Client: The target is a DUF3887 domain-containing protein from Saprospirales.

Target sequence: MKALISLGLLFLIASPRAMSQKTPDELIRDFFALYEENKPAEAIDLLYSTNSEEWLEQIQDNINQVKSKFQDLQQIVGTYYGHEKLNDADLGSCFKTIIYLVKYDRQPIRFIFQYYKPQKDWRLYGFSYDDNILDDHEELLKQKLVE

Starting binder: MSKREVIREAYLILRERGEDDEIPFEVDGKRYVIDYNAKSDSAIVYEEDNPRNMTFISPEMVDNGLV

In silico complex, binder last:
């Protein structure tokens, strides 16, 4: 006699939620993963992929400019060696600014990501980078020393 | 004038013209370029001789006072 079937339940169906509900931290992690694979242009495309197809069509030239500037950055600061999250700030439950220090051979660069959630999904709202964190840090320290 | 205020004014000039264009500006001894795209109503701001600085500016950022 064969006990043919437990009605054993394999209905732990993974919710199909990952594509539409990644958090900003998860999205930024995916960005840096592509960067670590030496795919910086694809990493930029991934950042903006959270936006609607209609908006992406409108800003494609701007995205191409960002890629070109990103390549120019790498020529000056050298090899990417990693990243460190510095801080984040929430504005309510639907807007988040996240700051990373990105480590390059010659110097760190500050990356700033802004995400907006008008409904259920996070979209990239702003992206910038600069070398001002070193000056800002020195100014804060100087102010502490003269107090 | 703060850097944000200068960028905002430059952006609004370019938006009013309604054509792809760029203008240089200077703040605190540093030279910048704002490169406006009329199709998207968006711009890239970067430092002219320093590729370490780049900001993507959308019309919503300007309208909401984030730039």
């Amino acid at each position: 006699m064969k006990a043919l079937i437990s009605l054993g339940l394999l209905f732990l169906i993974a919710s199909p939620r990952a594509m539409s509900q990644k958090t900003p931290d998860e999205l930024i992690r995916d960005f840096f993963a592509l960067y670590e694979e030496n795919k910086p242009a694809e990493a930029i495309d991934l950042l903006y992929s959270t936006n609607s197809e209609e908006w992406l069509e409108q800003i494609q030239d701007n995205i191409n400019q960002v890629k070109s500037k990103f390549q120019d950055l790498q020529q000056i600061v050298g090899t990417y060696y990693g990243h460190e999250k510095l801080n984040d700030a929430d504005l309510g439950s639907c807007f988040k600014t996240i700051i990373y220090l990105v480590k390059y051979d010659r110097q760190p660069i500050r990356f700033i990501f802004q995400y907006y959630k008008p409904q259920k999904d996070w979209r990239l709202y702003g992206f910038s980078y600069d070398d001002n964190i070193l000056d800002d840090h020195e100014e804060l320290l100087k102010q502490k020393l003269v107090e | 004038m703060s850097k944000r205020e200068v960028i905002r004014e430059a952006y609004l000039i370019l938006r009013e013209r309604g054509e792809d264009d760029e203008i240089p500006f200077e703040v605190d001894g540093k030279r910048y370029v704002i490169d406006y795209n009329a199709k998207s109503d968006s711009a890239i701001v970067y430092e002219e001789d320093n590729p370490r600085n780049m900001t993507f500016i959308s019309p919503e950022m300007v309208d909401n006072g984030l730039v």

Consultant: All structures and binding outcomes here come from computation, not measurement.

Client: How does Y46W+R52W+M54V compare with the starting binder?

Consultant: Predicted affinity falls sharply, so the starting binder remains the parent sequence, the one that receives new mutations. In it, binder Tyr46 lies against target Lys69, binder Arg52 hydrogen-bonds to target Gln107, and binder Met54 sits among target Val66, Lys69, Phe127 and Tyr129. The variant cannot be placed reliably on the target, so its contacts are unknown, and no single mutation can be blamed.

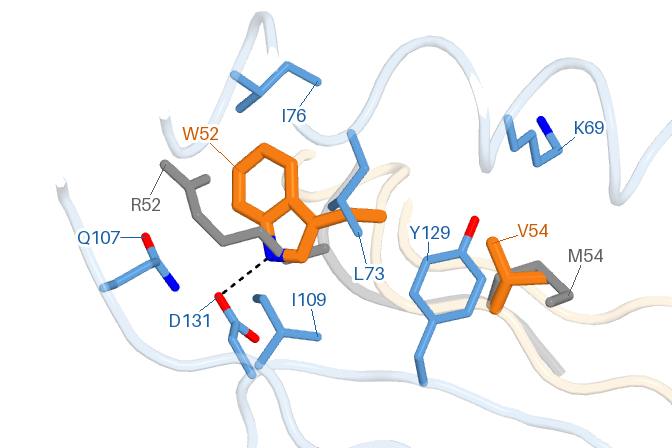
R52W and M54V near target Lys69, Gln107 and Tyr129, with old side chains gray, new ones orange and target residues blue. The close-ups each come from a single predicted structure, whose polar contacts are dashed; the text counts only contacts that most of the models share.

Client: What does P59K do?

Consultant: This variant is predicted to bind more weakly. Pro59, in the binder's second helix, rests against target Trp55, whereas lysine finds no lasting partner. Proline's compact ring probably suits that aromatic surface better than a flexible, charged chain does.

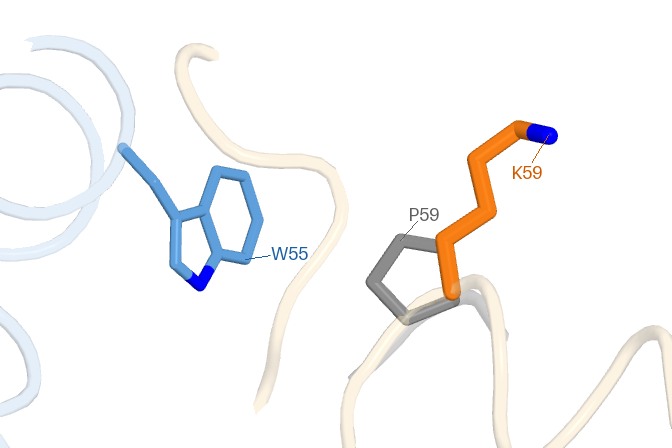
P59K beside target Trp55.

Client: And R52E?

Consultant: Predicted affinity is far lower. From a binder loop, Arg52 reaches target Leu73, Gln107, Ile109 and Asp131. Glutamate is shorter and would bring a negative charge toward Asp131, a plausible cause, though the variant has no dependable bound structure in which to check it.

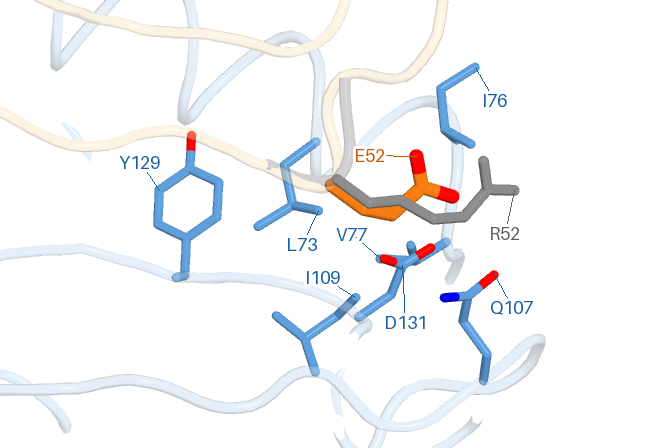
R52E with target Leu73, Gln107, Ile109 and Asp131.

Client: How does K39G+E60R+L66I fare?

Consultant: It comes out behind in the prediction. Glycine gives up the hydrogen bond from binder Lys39 to the backbone of target Glu57. Binder Arg60 adds hydrogen bonds to target Asn51 and the Leu124 backbone, and both it and binder Ile66 still touch target Tyr125. New hydrogen bonds do not guarantee a gain, and which mutation costs most is unclear.

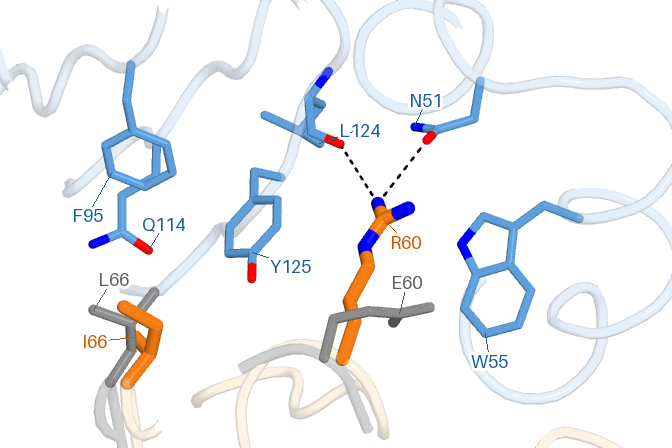
E60R and L66I with target Asn51, Leu124 and Tyr125.

Client: What about S42L?

Consultant: It is inferior by the score. Ser42, on the binder's third strand, only grazes target Trp55, Ile59 and Asn62, while leucine presses against them. Some contacts appear elsewhere, but binder Ser40 and Phe56 lose target Ile59, and binder Met54 loses target Val66. The extra bulk seems to wedge neighboring residues away from their partners.

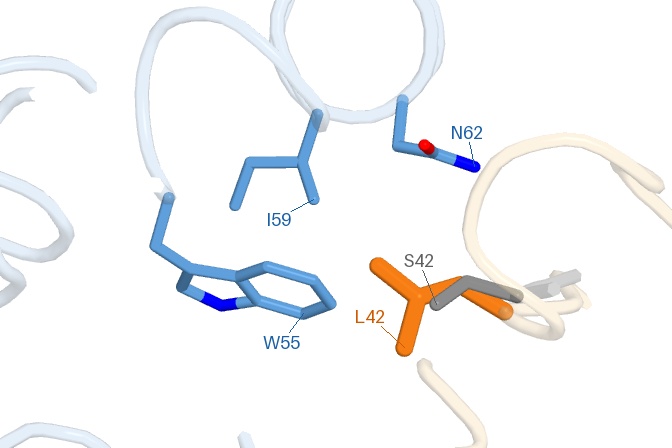
S42L facing target Trp55, Ile59 and Asn62.

Client: What happens with R52W+N53L+P59M?

Consultant: Predicted affinity falls a long way, and no trustworthy binding arrangement emerges. The mutations remove the binder side chains that hydrogen-bond to target Gln107 and Asp131, along with the proline against target Trp55. Single mutations at binder positions 52 and 59 already look costly, but the shares cannot be separated here.

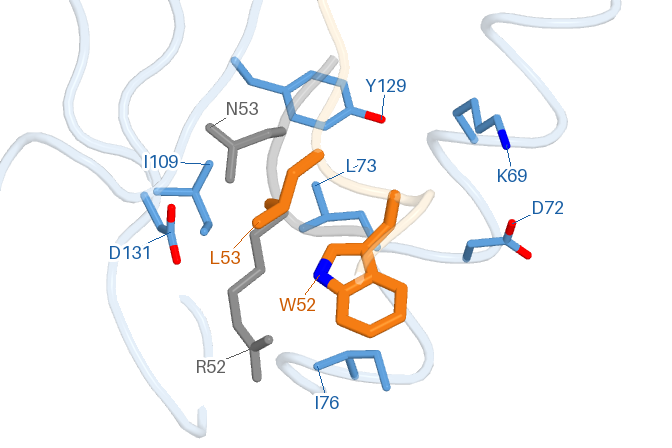
R52W and N53L, laid onto the parent sequence's pose, near target Leu73, Ile109 and Asp131.

Client: And K39D+Y46R+F56Y?

Consultant: It is predicted to bind much more weakly, with its position on the target unresolved. In the parent sequence, binder Phe56 nestles against target Tyr48, Ile59 and Asn62, where an added hydroxyl might not fit. Binder Arg46 could also repel target Lys69. Both are inferences, and the charge reversal at binder position 39 may contribute too.

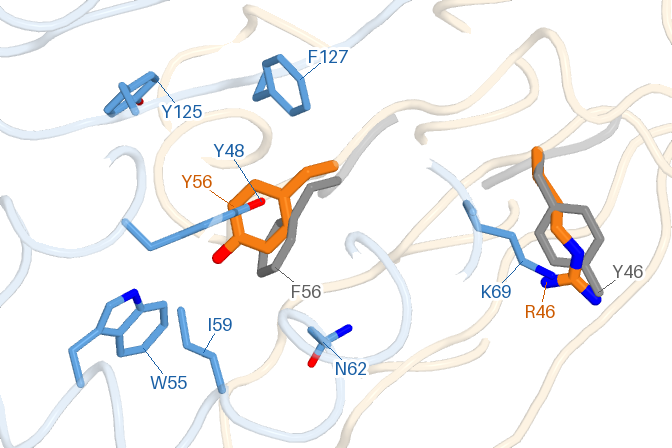
F56Y and Y46R with target Tyr48, Ile59, Asn62 and Lys69.

Client: What is the result for N53S?

Consultant: Predicted affinity is about the same, and the parent sequence stays. Serine keeps binder Asn53's contact with target Asp130 but drops its hydrogen bond to target Asp131. That bond appears dispensable, perhaps because water can satisfy the same groups.

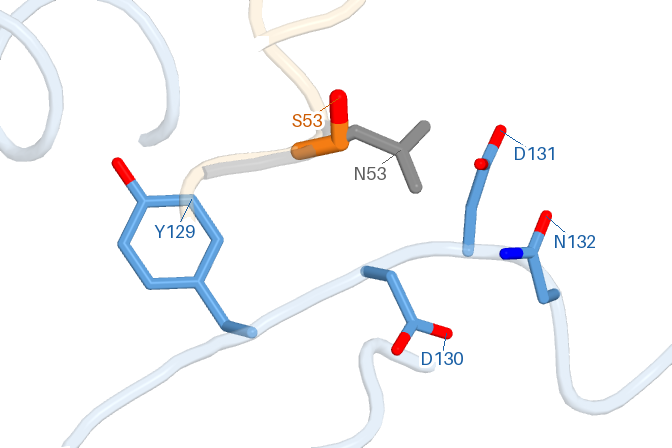
N53S beside target Asp130 and Asp131.

Client: How about S42A?

Consultant: Predicted affinity rises, and this variant becomes the parent sequence. Like serine, alanine only brushes target Trp55, Ile59 and Asn62, but binder Ser40 now also meets Trp55. Taken with the leucine result, this suggests a tight, partly nonpolar spot where shedding a hydroxyl helps and adding bulk does not.

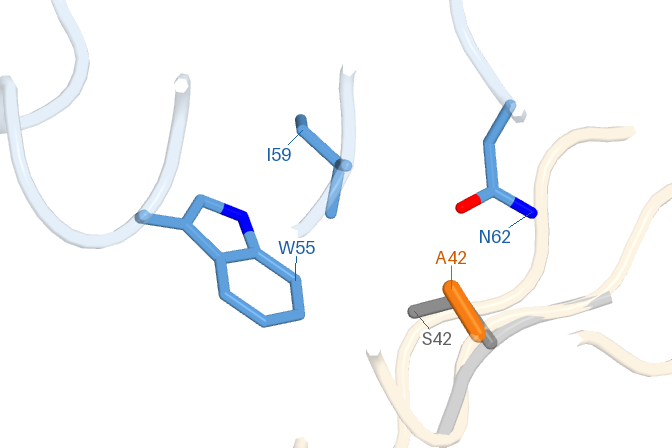
S42A facing target Trp55, Ile59 and Asn62.

Client: What does E60P do on that background?

Consultant: It is predicted to bind more weakly. Proline still touches target Tyr125, but the hydrogen bond from binder Glu60's backbone to that residue disappears, probably because proline has no amide hydrogen to donate. Elsewhere, binder Lys30 loses its hydrogen bond to target Asn132.

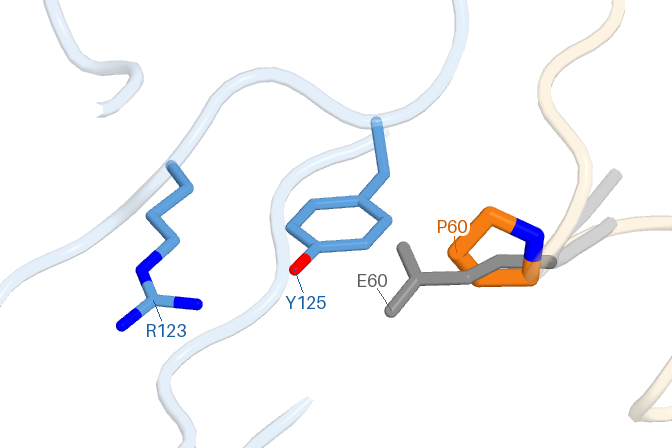
E60P with target Arg123 and Tyr125.

Client: And V27A+Y46F+L66M?

Consultant: It comes out ahead in the prediction, so all three mutations join the parent sequence. Binder Phe46 lies against target Lys69 as tyrosine does, and binder Met66 covers target Phe95 and Tyr125 as leucine does. Binder position 27 has no persistent target contact either way. Flexible methionine may settle better against the aromatic rings, but the unchanged contacts neither explain the gain nor single out a mutation.

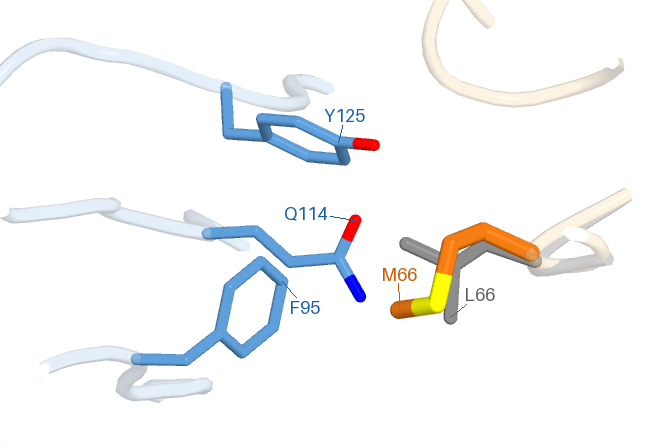
L66M with target Phe95, Gln114 and Tyr125.

Client: What about Y11M?

Consultant: It is roughly level by the score and is not carried forward. Position 11 lies in the binder's first helix, where neither tyrosine nor methionine consistently reaches the target.

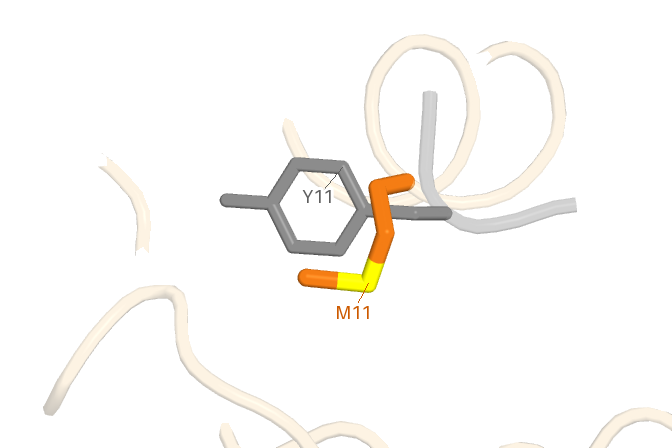
Y11M, with no target residue close enough to be drawn.

Client: How does N37F+P51R+N64V compare?

Consultant: It is far inferior by the score, and its placement is too uncertain to read contacts from. In the parent sequence, binder Pro51 leans on target Asp72 and Ile76, binder Asn64 hydrogen-bonds to target Tyr125, and binder Asn37 skims target Asp61 and Asn62. Losing proline may loosen the loop carrying binder Arg52, and valine's side chain cannot hydrogen-bond, but any of the three could be responsible.

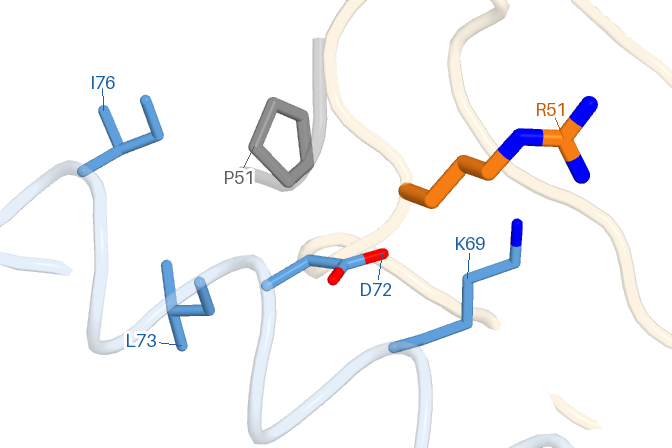
P51R, laid onto the parent sequence's pose, near target Asp72 and Ile76.

Client: What comes of I44T+E60Q+M66I?

Consultant: Predicted affinity is lower. Binder Glu60 forms a salt bridge with target Arg123 in the current parent sequence, and neutral glutamine loses it. Binder Ile66 gives up methionine's contact with target Phe95 and hardly reaches Tyr125, while binder Phe56 parts from target Ile59. Binder Thr44 adds a hydrogen bond to isoleucine's partner, target Gln65, which apparently does not make up for these changes.

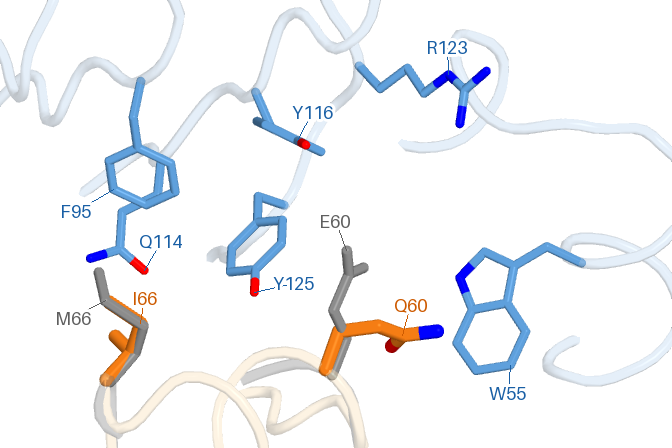
E60Q and M66I with target Phe95, Arg123 and Tyr125.

Client: And K30A+A42T+M54L?

Consultant: This variant comes out far behind in the prediction. Binder Ala30 lacks lysine's hydrogen bond to target Asn132. Binder Leu54 keeps the backbone pairing with target Tyr129 but loses methionine's contact with Phe127. Binder Thr42 engages target Trp55 and hydrogen-bonds to Asn62, while binder Ser40 loses its own bond to Asn62 and binder Phe56 loses target Ile59. That echoes the apparent crowding in S42L, although no mutation is isolated here.

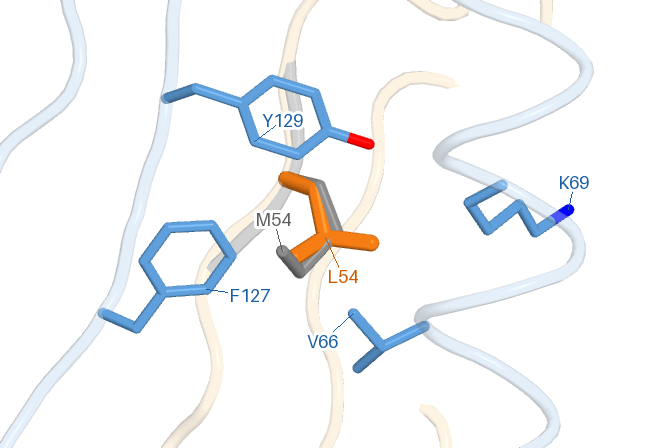
M54L among target Val66, Lys69, Phe127 and Tyr129.

Client: What happens with Y11M+T55S+S58T?

Consultant: It is predicted to bind more tightly and becomes the parent sequence. Thr58, in a binder loop, sits against target Trp55, which serine scarcely reaches. Binder Ser55, meanwhile, has a lighter contact with target Ser128 than threonine has. Y11M alone makes little difference, so the added methyl group beside Trp55 is a reasonable explanation, but its effect cannot be separated from that of T55S.

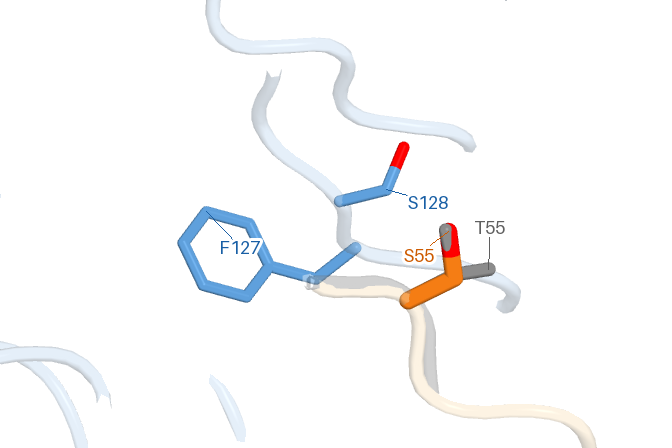
T55S beside target Phe127 and Ser128.

Client: What does I44N do?

Consultant: Predicted affinity falls steeply. Ile44, on the binder's third strand, rests on target Gln65. Asparagine keeps that contact and adds a hydrogen bond to target Asn62, so the contacts alone do not explain the loss. A polar group may be costly to strip of water here, which would also fit the variant containing I44T, and asparagine generally favors strands less than isoleucine does.

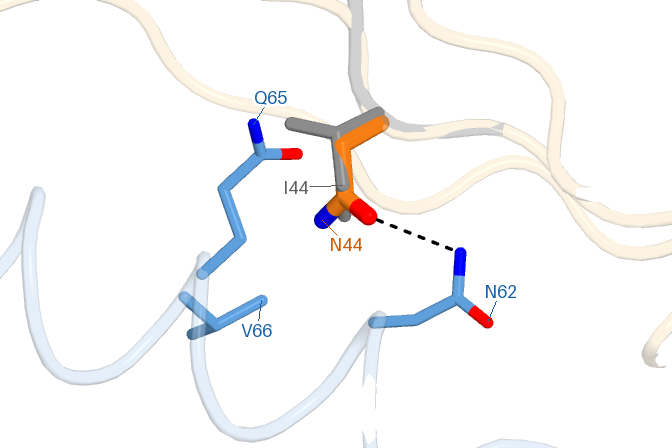
I44N with target Asn62, Gln65 and Val66.

Client: How about N37H+A43Y+R52Y?

Consultant: It is predicted to bind far more weakly, with no credible bound arrangement. Binder Asn37 and Ala43 make only glancing contact around target Asn62, so rings there may crowd the interface. Binder Arg52, which in this parent sequence hydrogen-bonds to target Gln107 and pairs backbones with Asp131, is replaced again. Its loss is a likely contributor, though only R52E tests that position alone.

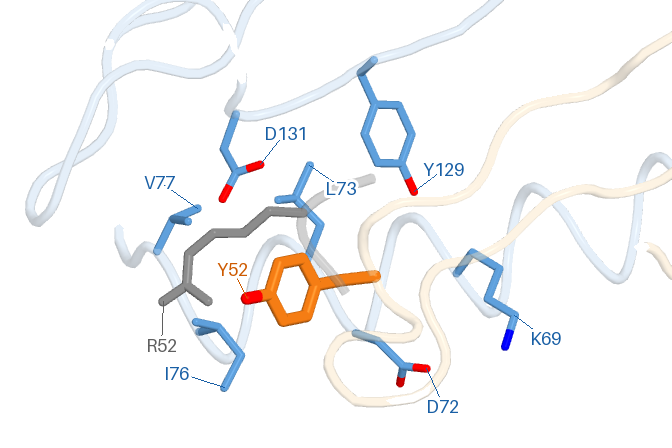
R52Y, laid onto the parent sequence's pose, near target Leu73, Ile76 and Asp131.

Client: Which design is best overall?

Consultant: The one carrying Y11M+V27A+S42A+Y46F+T55S+S58T+L66M, whose predicted affinity is far higher than the starting binder's. Its interface is modelled with confidence.

Final sequence: MSKREVIREAMLILRERGEDDEIPFEADGKRYVIDYNAKSDAAIVFEEDNPRNMSFITPEMVDNGMV

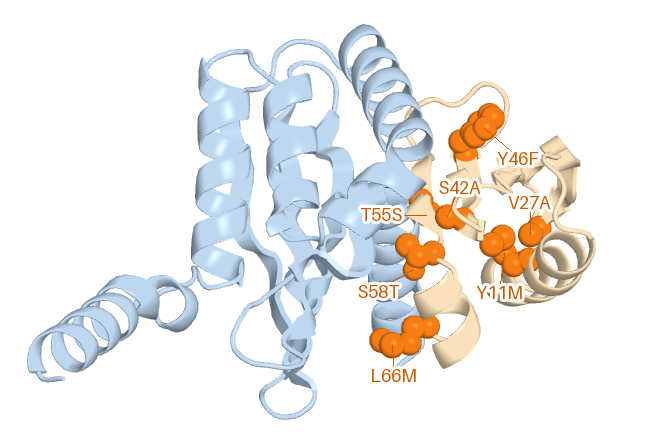
The whole final complex, with the target pale blue, the binder pale orange and side chains that differ from the start as orange spheres.

Client: So what does this target want from a binder?

Consultant: The predictions favor a binder strand whose backbone pairs with target Phe127 and Tyr129. That strand carries a long, flexible Met54 toward target Val66 and Phe127, and an aromatic Phe56 toward target Tyr48 and Ile59, although neither is mutated alone. Single mutations give firmer support to binder Arg52, long and positive beside target Gln107 and Asp131, and to nonpolar binder Ile44 against target Gln65.

Near target Trp55, they favor compact binder residues: alanine at 42, proline at 59 and possibly threonine at 58. Around target Tyr125, the best design offers Glu60, with a backbone free to hydrogen-bond and a charge that complements target Arg123, and Met66, which also reaches target Phe95. An aromatic ring at binder position 46 appears to suit target Lys69 without needing a hydroxyl.

The predictions disfavor replacing binder Arg52, enlarging position 42, making position 44 polar, or putting lysine at 59 or proline at 60. Several variants gain hydrogen bonds and still fall behind, whereas the predicted gains come with modest changes that preserve the core packing.